The starting design is a 76-residue minibinder with two helices, set against a fibronectin type-III domain-containing protein from a Sporosarcina species. All structures and outcomes described here come from computation, not from measurement in the lab.

Target sequence: MRRSMRRLNVQCLGTRNQQSHPDAPDNLTASGETDTTVDLTWDAVSHAVGYHVYKDAVMIDTVNTNSYMVTGLTTAMPYEFHVTAFISGESEPSNVVEVTTL

Starting design: MSPEERRTKKIQLRIIGKKIRHFKRLIREIERELRNNPGQLSQREQRELRRKLKEYRQMKKDFEIEYRDFYNKYFQ

Structure prediction before any mutation:
Amino acid sequence: MRRSMRRLNVQCLGTRNQQSHPDAPDNLTASGETDTTVDLTWDAVSHAVGYHVYKDAVMIDTVNTNSYMVTGLTTAMPYEFHVTAFISGESEPSNVVEVTTL
Amino acid sequence: MSPEERRTKKIQLRIIGKKIRHFKRLIREIERELRNNPGQLSQREQRELRRKLKEYRQMKKDFEIEYRDFYNKYFQ
């Protein structure tokens, strides 16, 4: 009857990851910039169904993976990117990455 | 407008402002290059810089209009 108190303590910590609001994605990183593209990567979020990708605070796509190639950018233009994770509710935003295209 | 929506619109307005300042800086850099390097630029290079200058001035003006229109729509 009381066999699993130490195990329940660990299990209780694990169950927090099933809330309607997943953790915000971390380590959003931009690389491989061209005049019209940039590659974004971030750390996967446990239990997330997917991610919303934002350009200049406007959602541009939704993906199921922890990376995204942004296309159709204007040359010599600064952009800010962030991402959110979701299960049923949306997380806080990731870090913001500022990119200026070549 | 909800508090979260207002926060998002403030961020979007700030970003338009950053684009204006970006092109203002690029314009000043081209103007300086044309002024300070008169014998070191070919005629082709000078024409290309002046083409970019015209383009960047138009882009700056377009973002200035966008900034005004965005502000009037969401903050007036």

The binder's first helix makes most of the contacts. Its Gln12 hydrogen-bonds to the backbone of target Ala57, and Ile15 lies against target Asp56 and Glu80. Binder Arg14 and Lys18 form salt bridges with Glu80, while Lys19 forms one with Asp56, touches Met77 and hydrogen-bonds to the backbone of Pro78. Binder His22 rests on Pro78 and hydrogen-bonds to the backbone of Ala76. Phe23, along with Phe63 from the second helix, sits against Met77, in a loop of the target.

Each candidate carries one or more replacements in the binder and is compared with the template, the best design up to that point. The starting design is the first template.

## Candidate 1

Thr8Asp, Lys19Arg, Phe23Ala and Phe63Leu together are expected to hurt. Binder Ala23 no longer holds target Met77, and Leu63 only grazes it, so the methionine loses its aromatic cover.

Arg19 keeps the salt bridge to target Asp56 and spreads over Met77, Pro78 and Tyr79, and Asp8 settles against Ala57, but binder Gln12 loses its backbone hydrogen bond. Uncovering Met77 is a plausible cost, though no single replacement can be blamed. The template is unchanged.

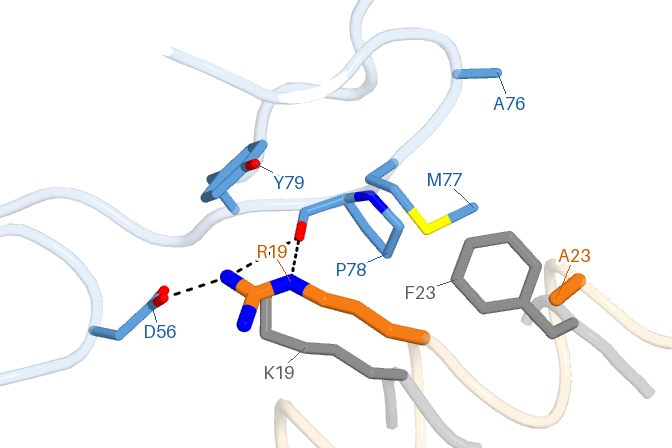
Lys19Arg and Phe23Ala near target Asp56, Met77, Pro78 and Tyr79, with old side chains in gray, new ones in orange and target residues in blue. Throughout, dashed lines are the polar contacts of just the one model drawn; some don't hold up in repeat predictions, and the text doesn't count them.

## Candidate 2

With Met59Tyr, the design is predicted to bind better. On the second helix, binder Met59 only brushes target Thr74 and Met77, whereas Tyr59 packs against Met77. Binder Lys19 gives up its own contact with that residue.

An aromatic ring offers a broad, rigid face to a flexible, sulfur-containing side chain, which probably explains the gain. This candidate becomes the template.

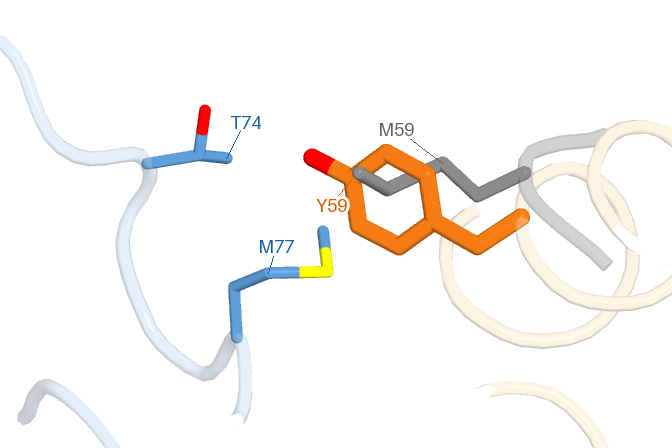
Met59Tyr beside target Thr74 and Met77.

## Candidate 3

Gln12Tyr is computed to be unfavorable. Binder Gln12 lies against target Ala57 and hydrogen-bonds to its backbone. Tyr12 does neither and makes only glancing contact with Asp56.

The slim glutamine amide seems able to reach a main-chain partner that the bulky ring cannot. The template keeps Gln12.

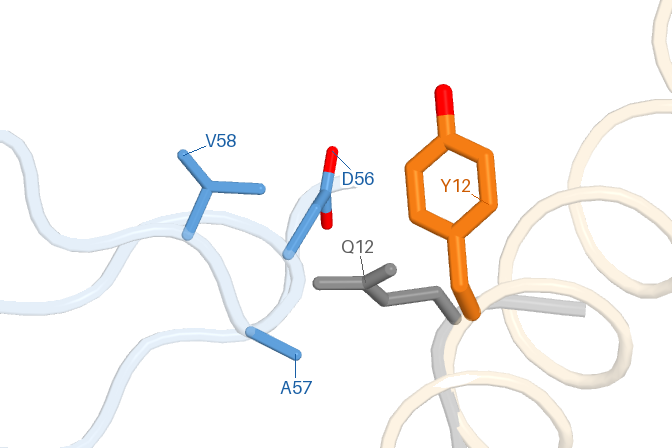
Gln12Tyr next to target Asp56, Ala57 and Val58.

## Candidate 4

The combination of Met1Gln, Pro3Glu and Ile11Asn is predicted to be harmless, with no real gain. Binder positions 1 and 3 have no lasting contact with the target before or after, and position 11 skims target Ala57 as either residue.

These positions appear too peripheral for the added polarity to matter. None of the replacements is carried forward.

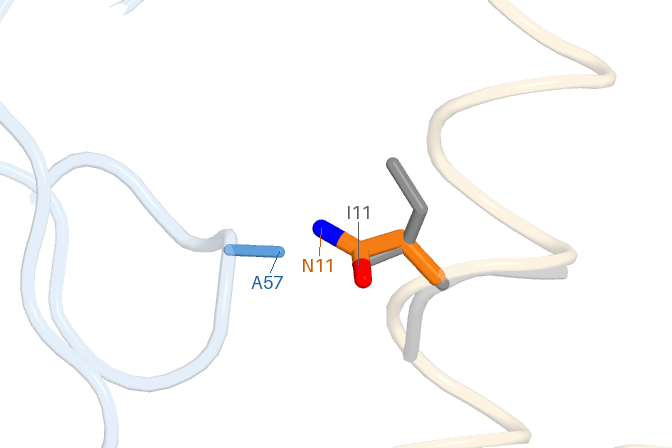
Ile11Asn near target Ala57.

## Candidate 5

Gln12Tyr, His22Val, Phe23Trp and Tyr59Val are expected to hurt badly. The binder can no longer be placed reliably on the target, so the new contacts are unknown.

In the template, binder Gln12 and His22 hydrogen-bond to the target backbone at Ala57 and Ala76, while Phe23 and Tyr59 cover Met77. Valine can supply neither a side-chain hydrogen bond nor a ring, and Gln12Tyr is already unfavorable alone. Disturbing these anchors together may be too much, and the template stands.

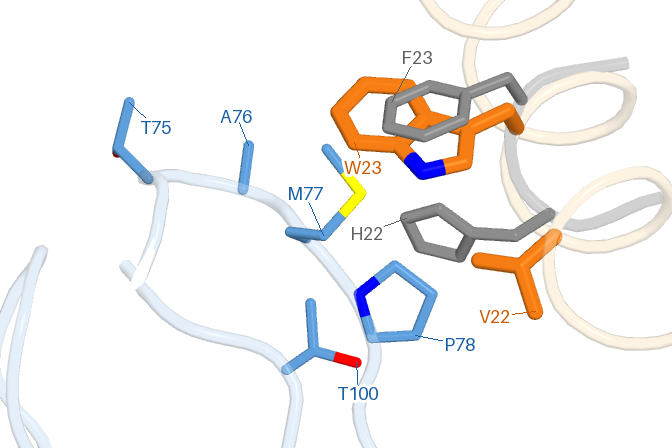
Phe23Trp and His22Val near target Ala76, Met77 and Pro78, with the variant laid onto the template's pose.

## Candidate 6

A design carrying Gln12Tyr, Arg14Phe and Lys18Arg is predicted to bind far worse. Binder Tyr12 again loses the hold on target Ala57. Phe14 has no charge to pair with Glu80 and makes no stable contact. Arg18 still pairs with Glu80, but not with Glu98, which Lys18 also reaches in the template.

Binder Ile15 slips off Glu80, and His22 loses its backbone hydrogen bond. The drop exceeds that of Gln12Tyr alone, suggesting an added cost from the changes facing the glutamates. The template is retained.

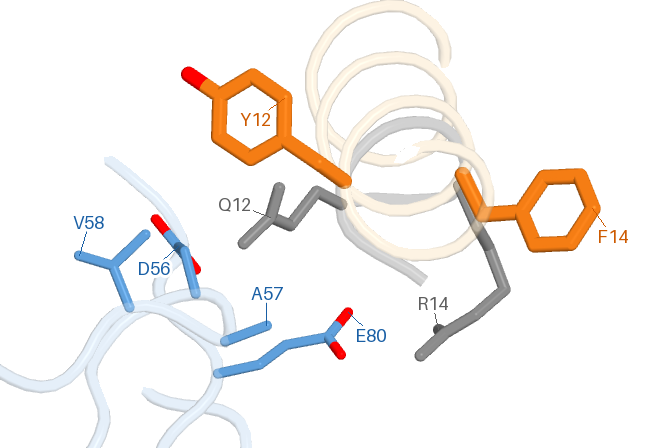
Gln12Tyr and Arg14Phe with target Asp56, Ala57, Val58 and Glu80.

## Candidate 7

Ile15Val is computed to be neutral. Binder Val15 sits against target Asp56 and Glu80 just as isoleucine does, and binder Ile11 moves into contact with Ala57.

Both side chains are nonpolar and branch next to the backbone, and isoleucine's extra carbon appears dispensable. With nothing gained, the template keeps Ile15.

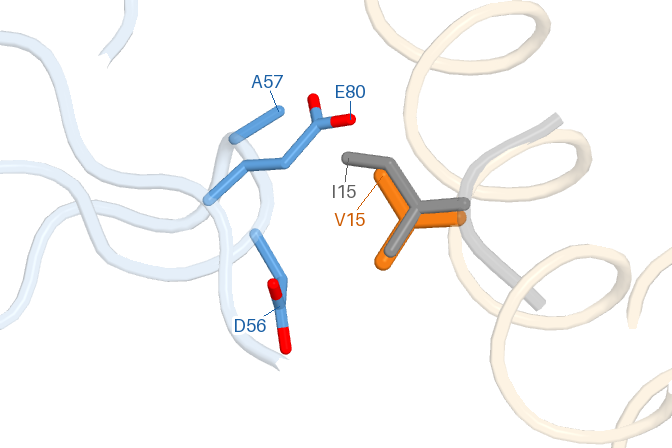
Ile15Val among target Asp56, Ala57 and Glu80.

## Candidate 8

Glu4Arg, Ile11Thr, Leu26Ala and Pro38Gly are predicted to be helpful as a group. Binder Glu4 has no steady partner, but Arg4 forms a salt bridge with Glu90, in a target loop. Thr11 grazes Ala57 as isoleucine does, and positions 26 and 38 stay out of contact. Binder His22 loses its hydrogen bond to Ala76.

Turning a negative charge positive near a target glutamate is the most evident explanation, although effects on the binder's own fold cannot be excluded. All four replacements enter the template.

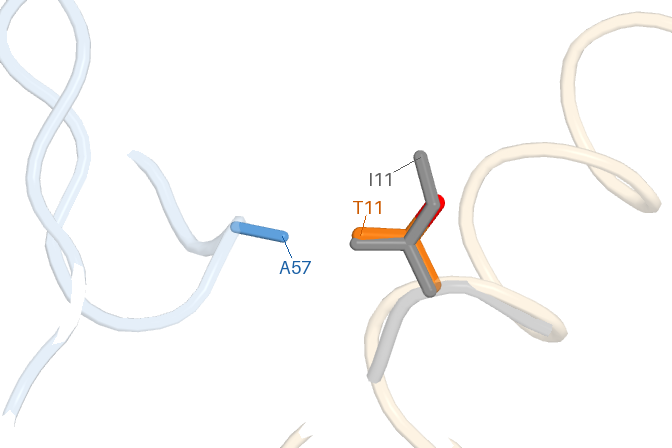
Ile11Thr beside target Ala57.

## Candidate 9

Together, Arg14His, Lys19Arg and Tyr56Ile are computed to be strongly unfavorable. No trustworthy binding arrangement emerges.

In the template, binder Arg14 pairs with target Glu80, Lys19 engages Asp56 and the Pro78 backbone, and Tyr56 lightly touches Ala76. Histidine is shorter than arginine and mostly uncharged, so it is probably a poorer partner for glutamate. Arg19 can keep its salt bridge, as candidate 1 shows, but the cause here remains unresolved. The template does not change.

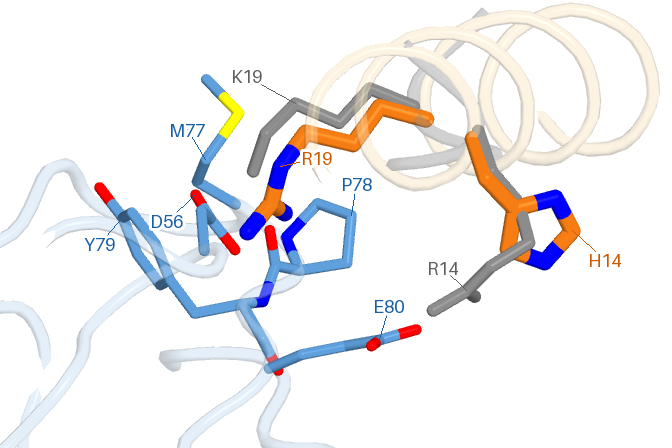
Lys19Arg and Arg14His near target Asp56, Pro78 and Glu80, with the variant superimposed on the template's pose.

## Candidate 10

Arg4Lys, Lys18His and Phe23Leu are predicted to be very harmful. Binder Lys4 keeps the positive charge yet hardly reaches target Glu90. His18 trades the salt bridges with Glu80 and Glu98 for a hydrogen bond to Glu98 and contact with Pro78. Leu23 holds Met77 but loses the contact that Phe23 makes with Pro78 in the template.

Binder Tyr59 shifts from Met77 to Thr74, while Lys19 regains Met77 and His22 regains its bond to Ala76. These gains do not seem to make up for the weaker charge pairing and reduced aromatic cover, and the candidate is dropped.

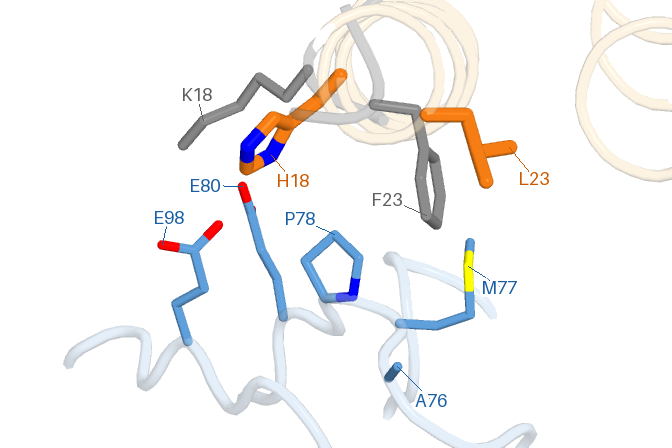
Lys18His and Phe23Leu with target Met77, Pro78, Glu80 and Glu98.

## Candidate 11

On its own, Ile15His is expected to hurt severely. Binder His15 still lies against target Asp56 and Glu80, but the salt bridges from binder Arg14 to Glu80 and from Lys18 to Glu98 disappear. Gln12 picks up contact with Val58.

Since valine is tolerated here, the wider, polar ring may be disturbing the charged side chains around it. A replacement can keep its own contacts and still cost its neighbours theirs. Ile15 remains in the template.

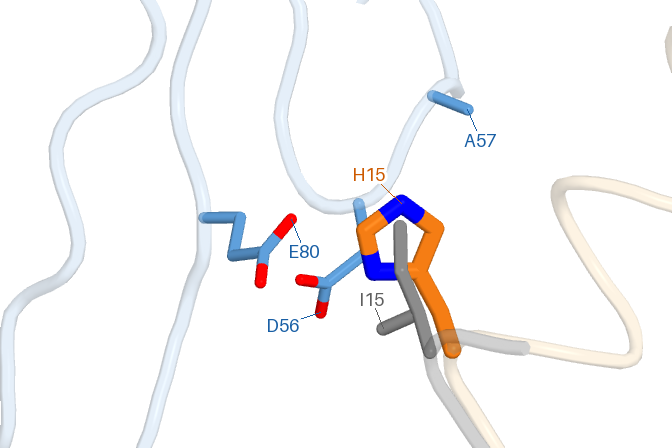
Ile15His among target Asp56, Ala57 and Glu80.

## Candidate 12

With Arg4Val, Gln12Glu, Ile15Gln and Phe23Met, the design is predicted to bind much worse. Its position on the target is too uncertain to read contacts from.

Binder Val4 cannot form the salt bridge to target Glu90, and Glu12 brings a negative charge near Asp56. Gln15 makes a nonpolar contact position polar, and Met23 removes the ring that covers Met77 and Pro78. Any of these could contribute, and none is adopted.

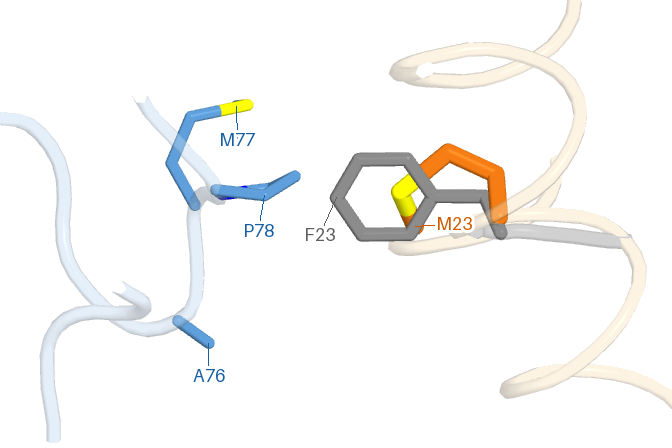
Phe23Met near target Ala76, Met77 and Pro78, with the variant placed on the template's pose.

## Candidate 13

Gly17Leu, Glu55Lys and Phe63Leu are together computed to be favorable. Binder Leu17 makes no lasting target contact, Lys55 just reaches target Thr75, and Leu63 touches Met77 more lightly than phenylalanine does.

Elsewhere in the binder, Gln12 gains contact with target Val58 and Tyr59 with Thr74. Lys19 now rests on Pro78 instead of hydrogen-bonding to its backbone, and Arg14 loses its salt bridge to Glu80.

This mixed exchange does not clearly explain the gain. Leucine favors a helix more than glycine does, and the added positive charge may suit an acidic target, but neither idea is tested alone. The candidate becomes the template.

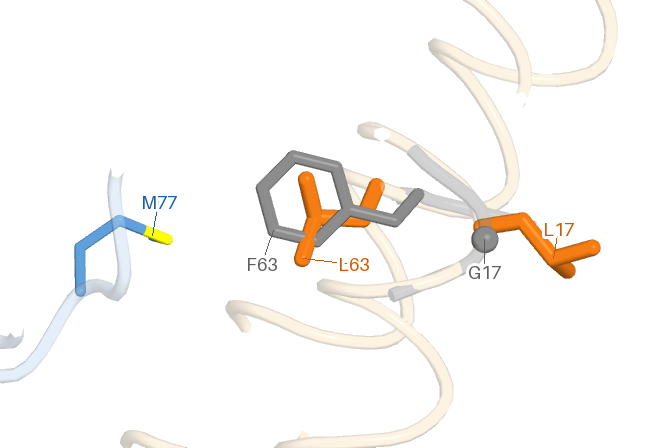
Phe63Leu and Gly17Leu, with target Met77.

## Candidate 14

Lys18Met, Lys19Asp, His22Phe and Leu63Met are expected to do substantial harm. The prediction does not settle on a dependable complex.

Binder Met18 lacks the charge that pairs with target Glu80 and Glu98, and Asp19 would face the like-charged Asp56. That loss of complementarity is a likely cause, though the changes at position 22, over Pro78, and position 63, near Met77, cannot be separated from it. The template stays as it is.

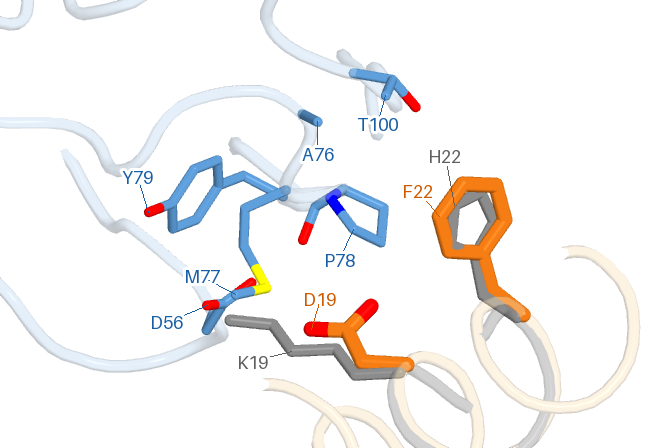
His22Phe and Lys19Asp near target Asp56, Met77 and Pro78, with the variant overlaid on the template's pose.

## Candidate 15

The set Thr11Ile, Phe23Trp, Tyr59Asn and Leu63Gln is computed to be highly unfavorable. In the template, binder Tyr59 lies against target Thr74 and Met77 and hydrogen-bonds to the backbone of Thr75. The shorter Asn59 keeps none of this. Trp23 covers Ala76 and Met77 but leaves Pro78, while positions 11 and 63 remain marginal.

Binder Lys18 also loses Glu98, Tyr56 loses Ala76, and Lys19 moves from Pro78 to Met77, although His22 recovers its backbone bond. Removing the tyrosine is a likely contributor, given its benefit in candidate 2. Nothing is carried forward.

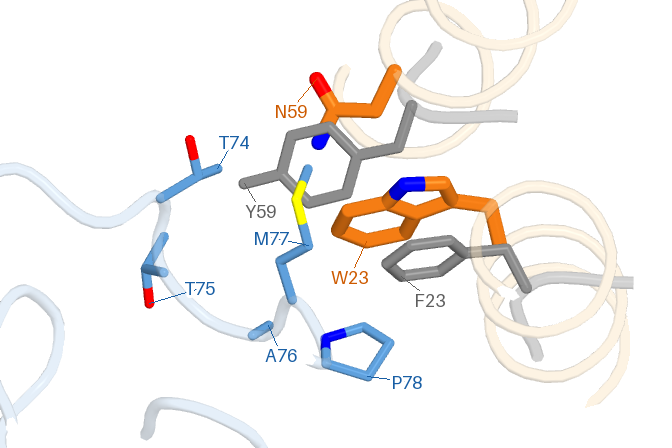
Phe23Trp and Tyr59Asn along target Thr74, Thr75, Ala76, Met77 and Pro78.

## Candidate 16

Gln12Leu, Lys19Ile and His22Ile are predicted to be seriously harmful. They leave the binder without a well-defined position on the target.

All three put hydrocarbon where the template has polar groups. Binder Leu12 cannot hydrogen-bond through its side chain to target Ala57, Ile19 cannot pair with Asp56, and Ile22 removes the ring resting on Pro78. Greater hydrophobicity appears to be no substitute for these specific contacts, and the template is kept.

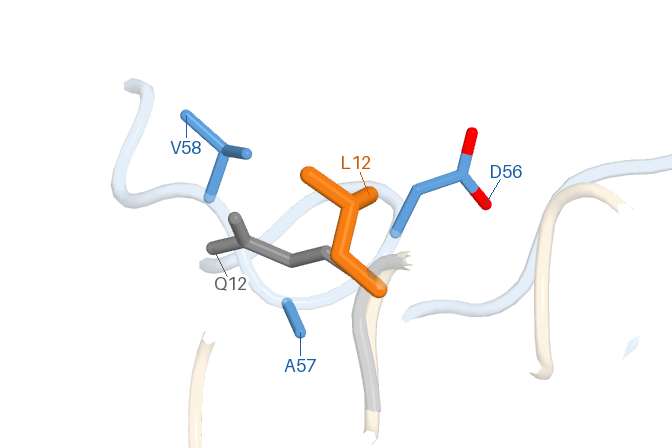
Gln12Leu near target Asp56, Ala57 and Val58, with the variant laid onto the template's pose.

## Candidate 17

Lys55Arg alone yields a design predicted to bind far worse, with no reliable placement on the target. Binder Lys55 only brushes target Thr75, and arginine preserves its charge, so the contacts do not account for so large a drop. The template retains lysine.

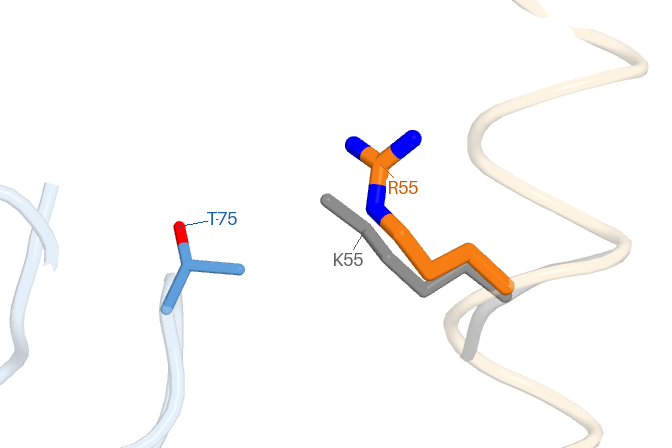
Lys55Arg near target Thr75, with the variant superimposed on the template's pose.

## Candidate 18

In combination, Gln12Glu, Ile15Leu, Tyr56Phe and Leu63Asn are expected to hurt greatly. The bound arrangement is again too uncertain to interpret.

Binder Glu12 cannot donate a hydrogen bond to the backbone of target Ala57 and may be repelled by Asp56. Leu15 changes the branching against Asp56 and Glu80, Phe56 removes a hydroxyl from the ring lying on Ala76, and Asn63 adds polarity near Met77. The individual costs are unknown, and the template is unchanged.

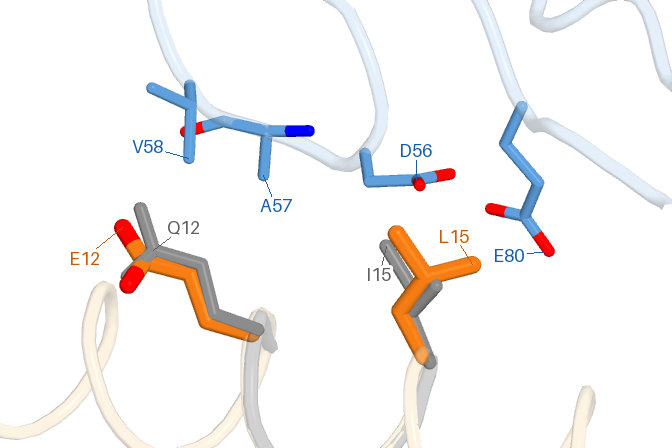
Ile15Leu and Gln12Glu near target Asp56, Ala57, Val58 and Glu80, with the variant placed on the template's pose.

## The final design

Candidate 13 is the best overall. It is predicted to bind far better than the starting design, with a confidently modelled interface. It carries Met59Tyr from candidate 2, Glu4Arg, Ile11Thr, Leu26Ala and Pro38Gly from candidate 8, and its own Gly17Leu, Glu55Lys and Phe63Leu.

Final design: MSPRERRTKKTQLRIILKKIRHFKRAIREIERELRNNGGQLSQREQRELRRKLKKYRQYKKDLEIEYRDFYNKYFQ

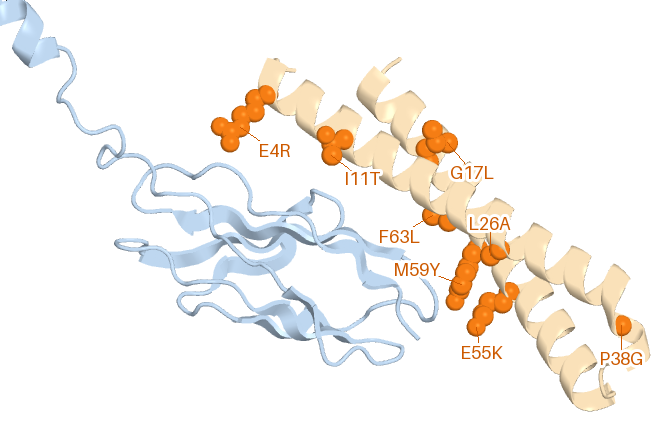
The whole final complex, with the target in pale blue, the binder in pale orange and side chains that differ from the start as orange spheres.

## What the target wants

The predictions favor positive side chains facing the target's acidic residues: binder Arg4 for Glu90, Lys18 for Glu80 and Glu98, and Lys19 for Asp56. Alongside these, they favor glutamine at binder position 12, bonded to the Ala57 backbone, and a compact, branched nonpolar residue at 15, isoleucine or valine.

They also favor rings over the target stretch from Thr74 to Pro78: binder His22 on Pro78, Phe23 on Met77 and Pro78, Tyr56 on Ala76, and Tyr59 across Thr74, Thr75 and Met77. Tyr59 has the most direct support, since it helps as a lone replacement. Binder position 11 appears tolerant, and the final design does without both the ring at 63 and the Arg14 salt bridge.

The clearest things to avoid in the binder are tyrosine at 12, histidine at 15 and arginine at 55, each computed to be unfavorable alone. With less certainty, because the replacements come in groups, the predictions also discourage negative charge near target Asp56, loss of the charges at binder positions 4, 18 and 19, and removal of the rings at 22, 23 and 59.